The target was a CdiI immunity protein domain-containing protein from Arthrobacter, and its site centred on a helix and the loop following it.

Target sequence: MAGSSLTLHEVYLHYLNSGGFFDEFEMDAYLHGLIPLPREERNCIAQAVNELIDDLLAGGGTGRRPRASYSRTP

Starting 73-residue minibinder: SPSNEEAVKEFVDKAAQDLELAEKLADILERILDAANDDDDDYYYGGISPRRIRIIKQALPVAKAAIKKLKKQ

The predicted pose of the binder on its target:
């Protein structure tokens, strides 16, 4: 798959700038399905992903990426 | 599900190759298990499923064994 891709570190920096409380290793563990995070943190990660995708599209990017869903469960 | 369990195993095995990561993993998993036993103020981890707890309980000894092994090197 060619083209721009989101890295863990790019998502983490956006997550942190948006008020994320956990560190990159914890976010990575969550994304792999090992640990839970509180609902607000899960949604902050989803928002960071969607904002990065939106930035790619606004900059003329043509990459296709699944958007992150927001969590409803505590 | 086999795919979810495989992803967790890969993450744990990768962290277990590095002493710093293995120590951090064990610390995180212990804190989660301690919070799961204390219903008082578990806002950050509220509602941890029994399946999640089982996965974490299976991963913790892997991290601890890795720490012991890596400290011998």
């Amino acid at each position: 798959m060619a083209g721009s891709s989101l890295t863990l570190h790019e998502v983490y920096l956006h997550y942190l700038n948006s008020g994320g409380f956990f560190d990159e290793f914890e976010m990575d563990a969550y994304l792999h399905g090992l640990i839970p995070l509180p609902r607000e943190e899960r949604n902050c990660i989803a928002q960071a992903v969607n904002e990065l995708i939106d930035d790619l599209l606004a900059g003329g990017g043509t990459g296709r990426r699944p958007r992150a869903s927001y969590s409803r469960t505590p | 599900s086999p795919s979810n369990e495989e992803a967790v195993k890969e993450f744990v095995d990768k962290a277990a190759q590095d002493l710093e990561l293995a120590e951090k993993l064990a610390d995180i998993l212990e804190r989660i298990l301690d919070a799961a036993n204390d219903d008082d103020d578990d806002y950050y981890y509220g509602g941890i499923s029994p399946r999640r707890i089982r996965i974490i309980k299976q991963a913790l000894p892997v991290a601890k064994a890795a720490i012991k092994k890596l400290k011998k090197q």

The site offered hydrophobic surface at F25 and along L34, I35, P36 and P38, with acidic D23, E26 and D28 nearby. The binder's first two helices covered the region from target F25 to I35, while its third and fourth reached the prolines. All structures and binding effects here were computed, not measured.

Trial 1 swapped L to T at position 25, in binder helix 2, where leucine rested against target F25. It scored level with the start and was dropped. Threonine only grazed target F25 and L34, but new polar contacts from helix 1 may have offset the lost packing.

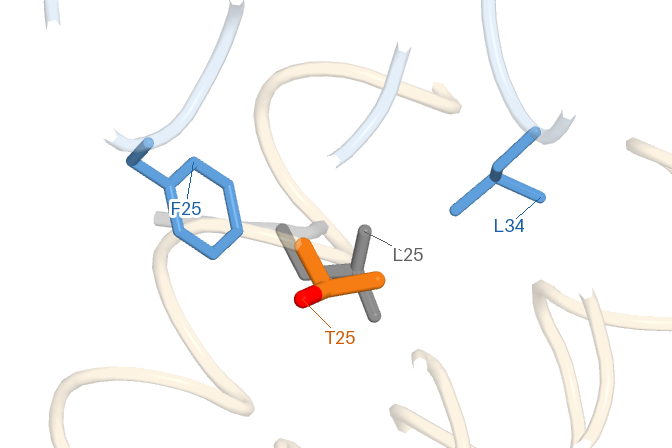
L to T at position 25 near target F25 and L34, with the old side chain gray, the new one orange and target residues blue. Dashes in these pictures mark polar contacts in a single prediction; the discussion ignores those that don't recur across predictions.

Trial 2 changed I to M at position 56, a helix 4 residue that just reached target L34 and P36. The swap was predicted to strengthen binding and became the best design so far. Methionine lay against target L34, I35 and P36, probably because its longer, flexible chain could follow the loop.

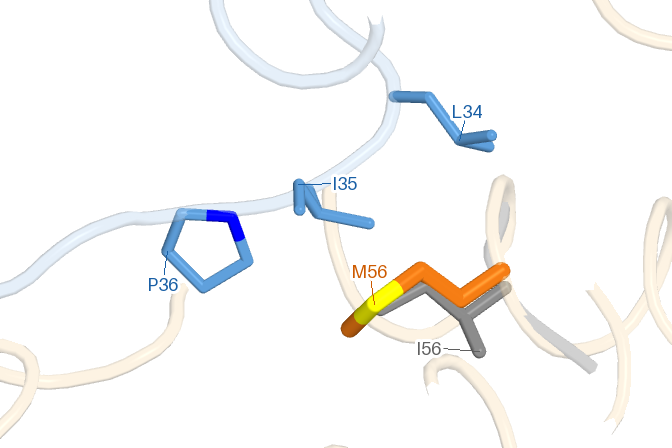
I to M at position 56, with target L34, I35 and P36.

Trial 3 combined L to E at position 29, R to Q at position 31 and Y to L at position 43. The old residues respectively touched target L34, formed a salt bridge with E26 and met P74. The variant ranked far worse, with no reliable placement on the target. A charge beside hydrophobic L34 and a lost ion pair are both plausible causes.

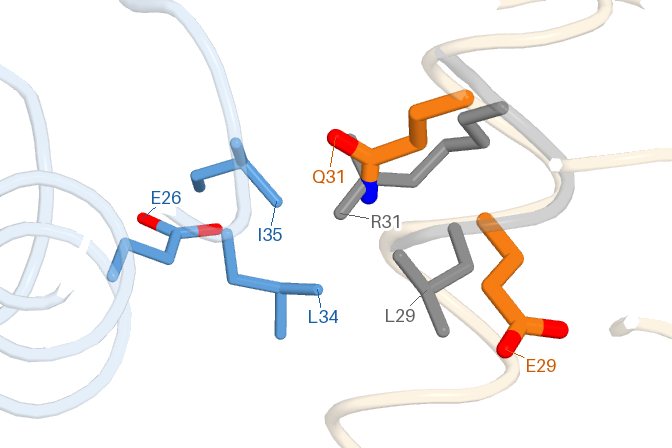
L to E at position 29 and R to Q at position 31, overlaid on the earlier pose near target E26, L34 and I35.

Trial 4 tried V to A at position 8, where helix 1 met target G33 and L34. The ranking hardly moved, so valine stayed. Alanine still touched L34 and its backbone hydrogen-bonded to that of target H32, suggesting a small side chain sufficed.

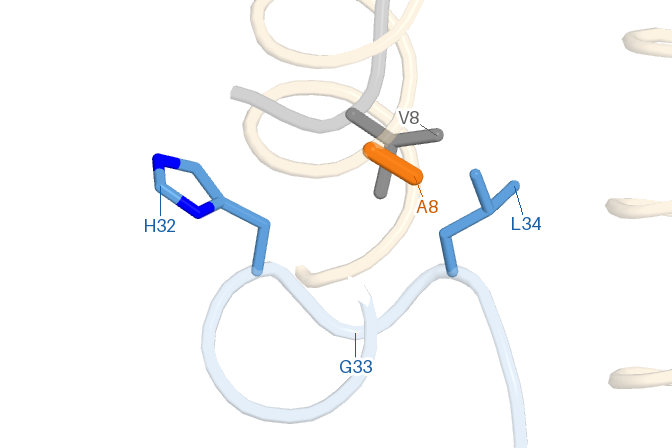
V to A at position 8, with target H32, G33 and L34.

Trial 5 made three swaps: L to I at position 25, Y to V at position 44 and R to I at position 52. Leucine had touched target F25 and tyrosine P38, while arginine lay along I35 and P36 and hydrogen-bonded to the G33 backbone. This scored far below the best design so far and gave no trustworthy complex. Isoleucine's side chain cannot make that hydrogen bond, though any of the swaps could have contributed.

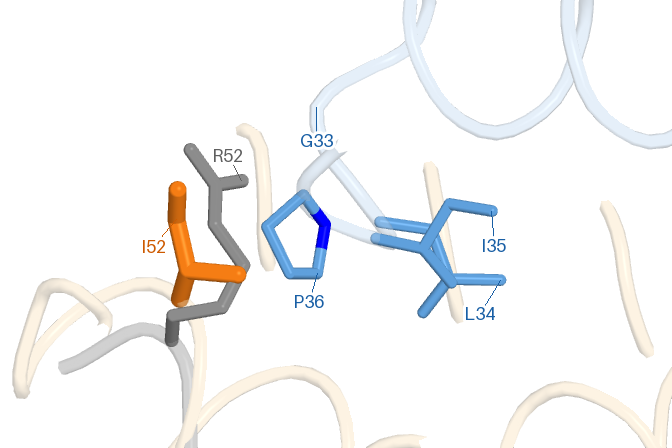
R to I at position 52, overlaid on the earlier pose near target G33 through P36.

Trial 6 changed E to V at position 10, a helix 1 residue without a lasting target contact. Predicted binding was essentially unchanged, and the swap was dropped. Valine made no lasting contact either, which probably explains the indifference.

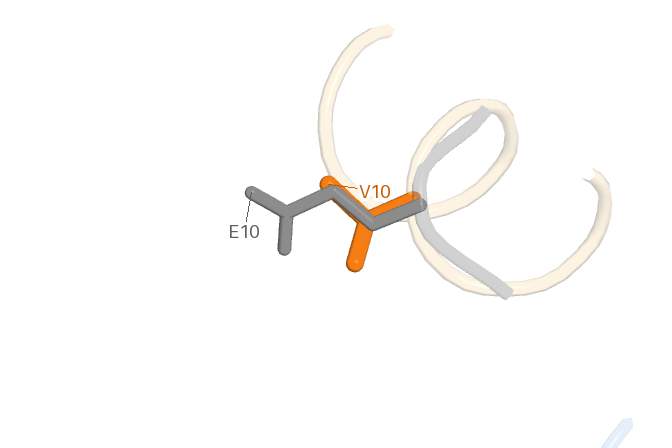
E to V at position 10, with no target residue close enough to draw.

Trial 7 swapped R to Q at position 52, the helix 4 residue touching target G33, I35 and P36. It ranked about the same, and arginine remained. Glutamine kept the packing and hydrogen-bonded to the backbone of target G33 and L34, so a positive charge seemed dispensable here.

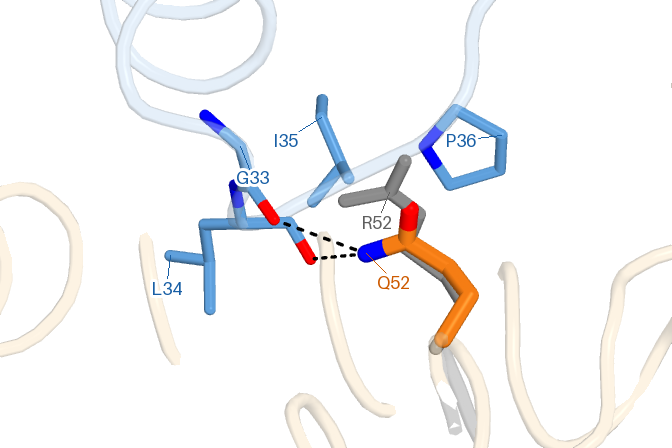
R to Q at position 52, with target G33 through P36.

Trial 8 brought S to P at position 3, L to D at position 21 and I to L at position 32. Serine had no regular partner, while in helix 2 leucine touched target F25 and isoleucine met I35 and P36. The variant scored above the best design so far, and all three swaps were kept. Their contacts stayed the same and binder M56 lost some packing, so the contacts did not explain the gain.

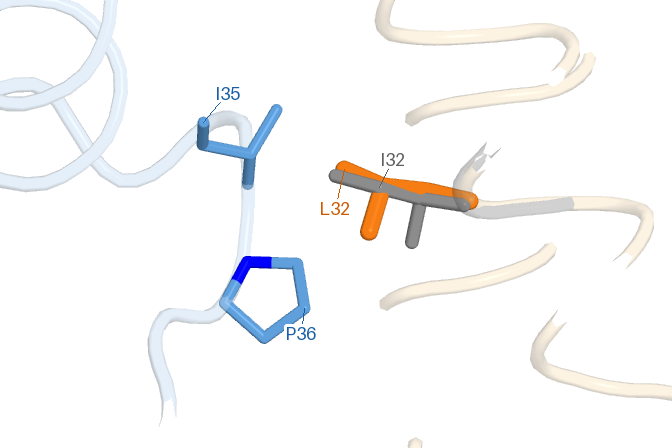
I to L at position 32, with target I35 and P36.

Trial 9 combined K to R at position 14, I to V at position 28 and R to K at position 52. Binder K14 had no stable contact, I28 touched target F25, E26 and I35, and R52 held the target loop at G33, I35 and P36. The combination ranked better and was carried forward. Binder R14 formed a salt bridge with target D28, V28 gave up F25, K52 preserved arginine's contacts, and M56 regained target P36. The ion pair may have helped, but it was not tested alone.

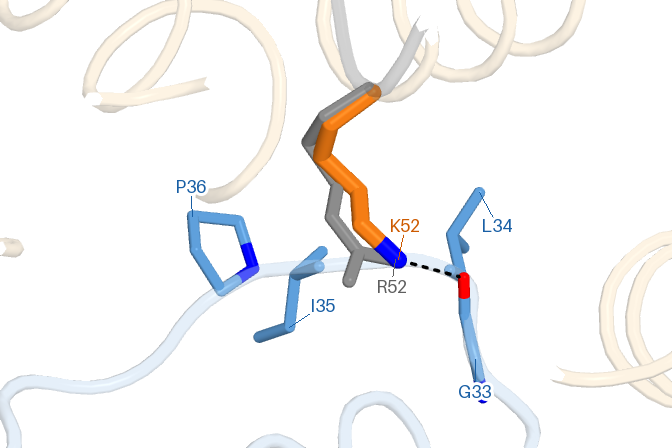
R to K at position 52 near target G33 through P36, with the old binder overlaid on the new pose.

Trial 10 changed I to S at position 48, in a binder loop resting on target P36. This was predicted to weaken binding greatly. Serine scarcely reached the proline, binder L32 lost it too, and binder A15 lost target F25. A small polar group apparently could not replace the hydrophobic cover over the proline ring.

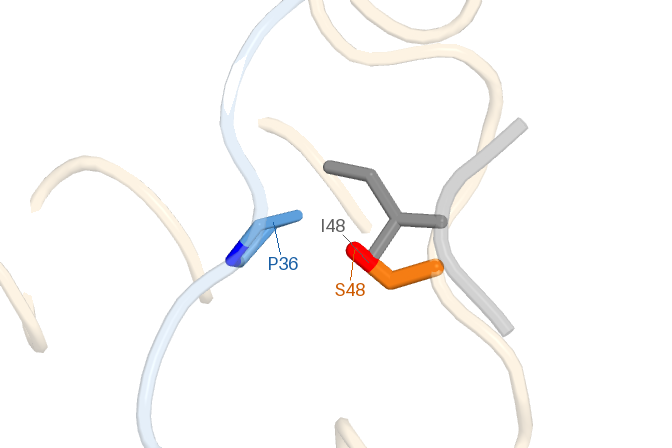
I to S at position 48, with target P36.

Trial 11 swapped Y to K at position 44, where helix 3 lay against target P38. It ranked worse. Lysine only brushed target P38 and R39, and binder L32 lost target P36. Aromatic rings stack well on proline, and a flexible, charged chain was probably a poor substitute.

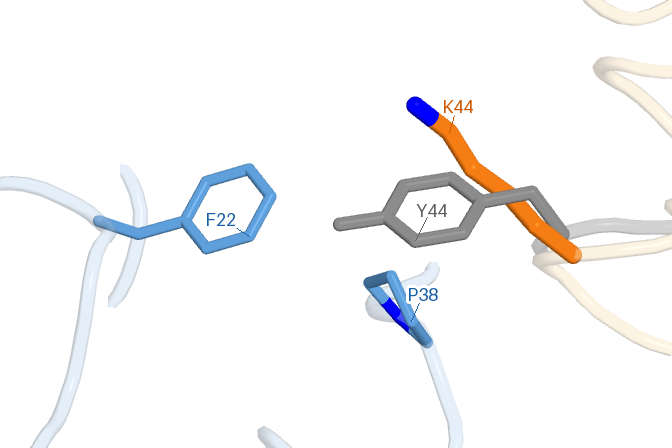
Y to K at position 44, with target F22 and P38.

Trial 12 tried A to G at position 7, a helix 1 contact with target H32. It scored about level with the best design so far and was not kept. Glycine made only glancing contact, suggesting the methyl group contributed little.

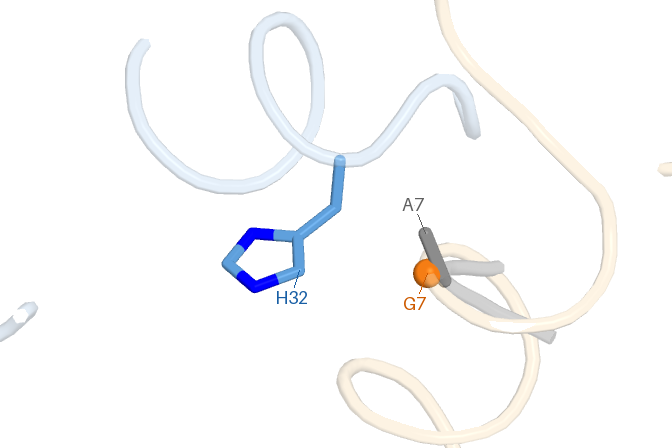
A to G at position 7, with target H32.

Trial 13 introduced E to F at position 10, Y to F at position 45 and I to F at position 48. Glutamate had skimmed target H32, tyrosine had covered P36, L37 and P38, and isoleucine had touched P36. The set was predicted to weaken binding. Binder F10 and F48 kept the same partners, but F45 moved to target R39 and the R42 backbone, while binder Y43 and Y44 took over its old contacts. This rearrangement may have fitted less well, though no single swap could be blamed.

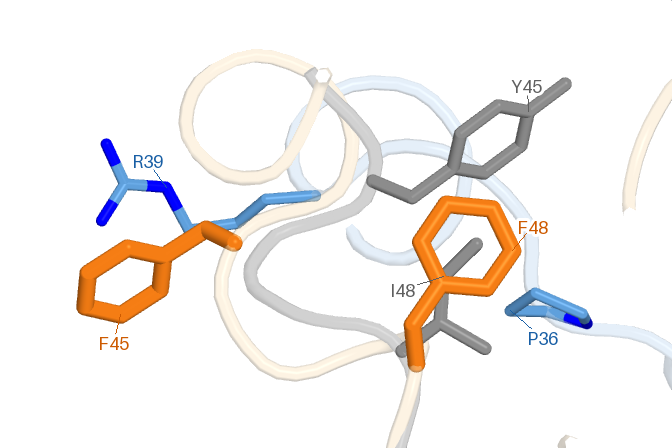
Y to F at position 45 and I to F at position 48 near target P36 and R39, with the old binder overlaid on the new pose.

Trial 14 restored three starting residues: R to K at position 14, K to R at position 52 and M to I at position 56. Binder R14 had paired with target D28, K52 had bonded to G33, and both K52 and M56 had touched I35 and P36. The variant ranked far worse and could not be placed reliably. Losing methionine's reach may have mattered, but the starting design docked with all three, so their effect probably depended on the other swaps.

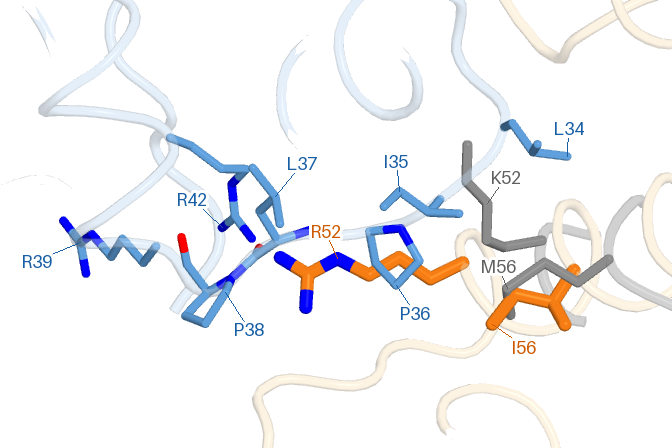
K to R at position 52 and M to I at position 56, overlaid on the earlier pose near target L34 through R39 and R42.

Trial 15 changed A to E at position 59, in helix 4 at the edge of target L34. It scored far below the best design so far, leaving no dependable binding geometry. A larger, charged group probably could not be accommodated beside that leucine.

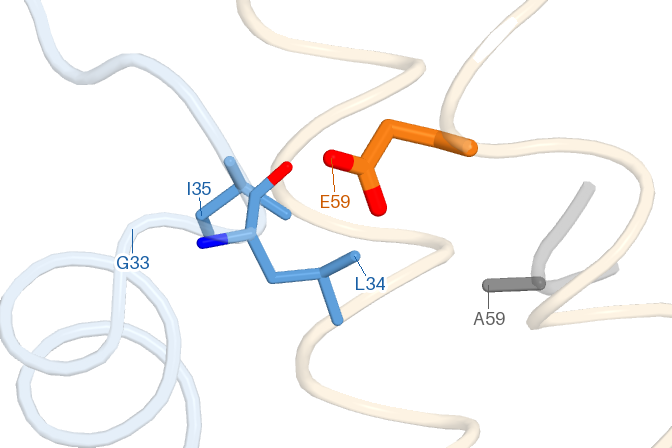
A to E at position 59, overlaid on the earlier pose near target G33, L34 and I35.

Trial 16 swapped F to M at position 11, whose ring extended from helix 1 to target F25, D28, A29, H32 and L34. Predicted binding weakened sharply, and no convincing complex emerged. Since methionine is also hydrophobic, the ring's broad, rigid shape was probably what mattered.

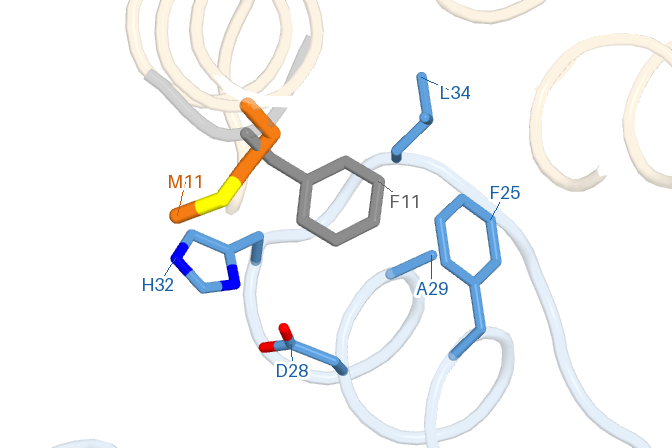
F to M at position 11, overlaid on the earlier pose near target F25, D28, A29, H32 and L34.

Trial 17 combined A to Y at position 15, V to S at position 28 and G to I at position 46. Alanine had touched target F25, valine had met E26 and I35, and the loop glycine had no consistent partner. The result ranked far worse, with its placement uncertain. Crowding at F25, lost hydrophobic contact or a strained binder loop could each have contributed.

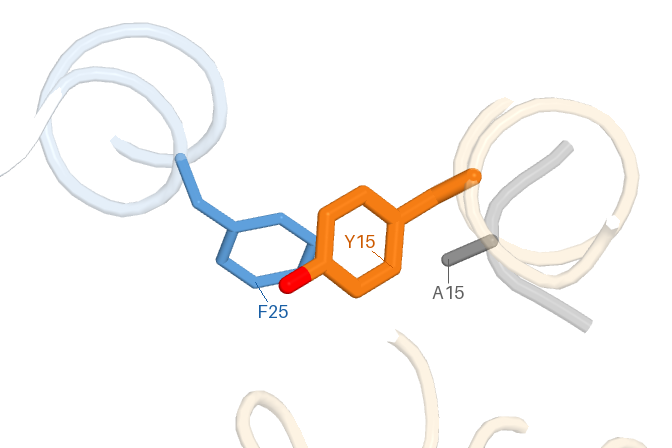
A to Y at position 15, overlaid on the earlier pose near target F25.

Trial 18 made R to K at position 31, L to F at position 32 and G to K at position 46. Arginine had paired with target E26, leucine had touched I35 and P36, and glycine had no regular contact. These swaps were predicted to weaken binding greatly. The binder shifted, neither lysine engaged the target, F32 kept only P36, and binder Y45 lost target P36 through P38. The broken salt bridge and bulkier ring were both plausible causes.

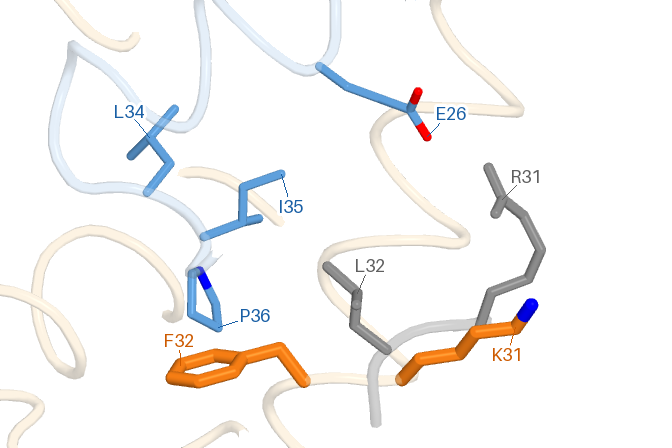
L to F at position 32 and R to K at position 31, with target E26, L34, I35 and P36.

Trial 19 tried F to Y at position 11, D to G at position 21 and L to I at position 29. Phenylalanine had sat among target F25, D28, A29, H32 and L34, aspartate against F25, and leucine against L34. It scored below the best design so far. Tyrosine hydrogen-bonded to target D28 and the A29 backbone but left F25, the other two new residues barely reached their partners, and binder R14 lost its salt bridge. The added hydrogen bonds apparently did not repay those losses.

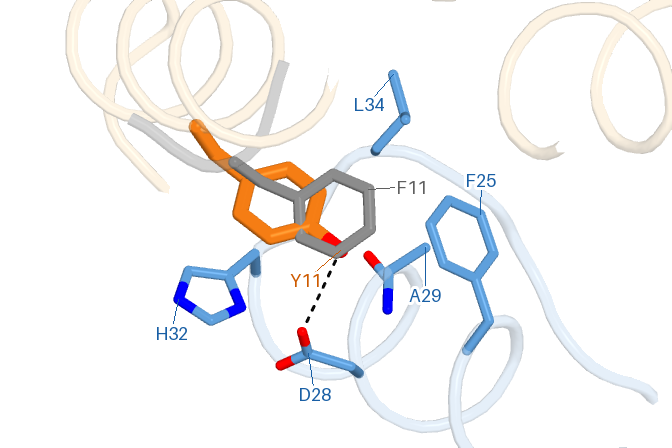
F to Y at position 11, with target F25, D28, A29, H32 and L34.

The overall best was the trial 9 design, which also carried the swaps from trials 2 and 8. It ranked far better than the start, with a confidently predicted interface.

Final sequence: SPPNEEAVKEFVDRAAQDLEDAEKLADVLERLLDAANDDDDDYYYGGISPRKIRIMKQALPVAKAAIKKLKKQ

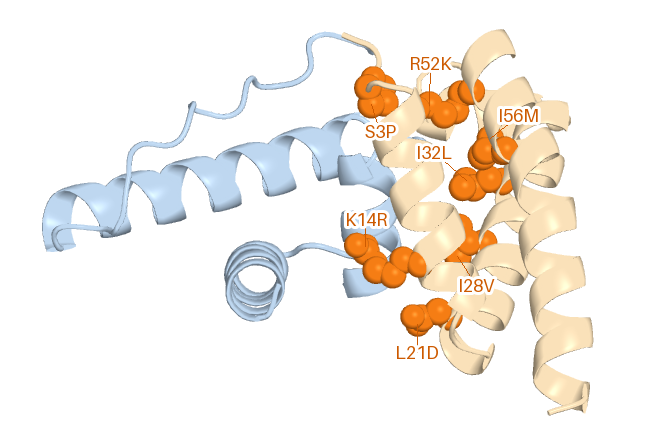
The final complex, with the target pale blue, the binder pale orange and side chains that differ from the start as orange spheres.

For this target, the predictions favored close hydrophobic cover over F25 and the loop from L34 to P38. On the binder, single swaps supported phenylalanine at position 11, tyrosine at 44, isoleucine at 48 and methionine at 56. Combined swaps were consistent with a small residue at 15, aliphatic residues at 28, 29 and 32, and tyrosine at 45. The favored polar contacts were arginines at 14 and 31 facing target D28 and E26, neither tested alone, and a hydrogen-bond donor at 52 for the target G33 backbone.

Binder positions 7, 8, 10 and 25 tolerated the single swaps tried. The predictions argued against placing glutamate beside target L34, removing the ring at binder position 11, or trading the hydrophobic cover on the target's prolines for small polar or charged side chains.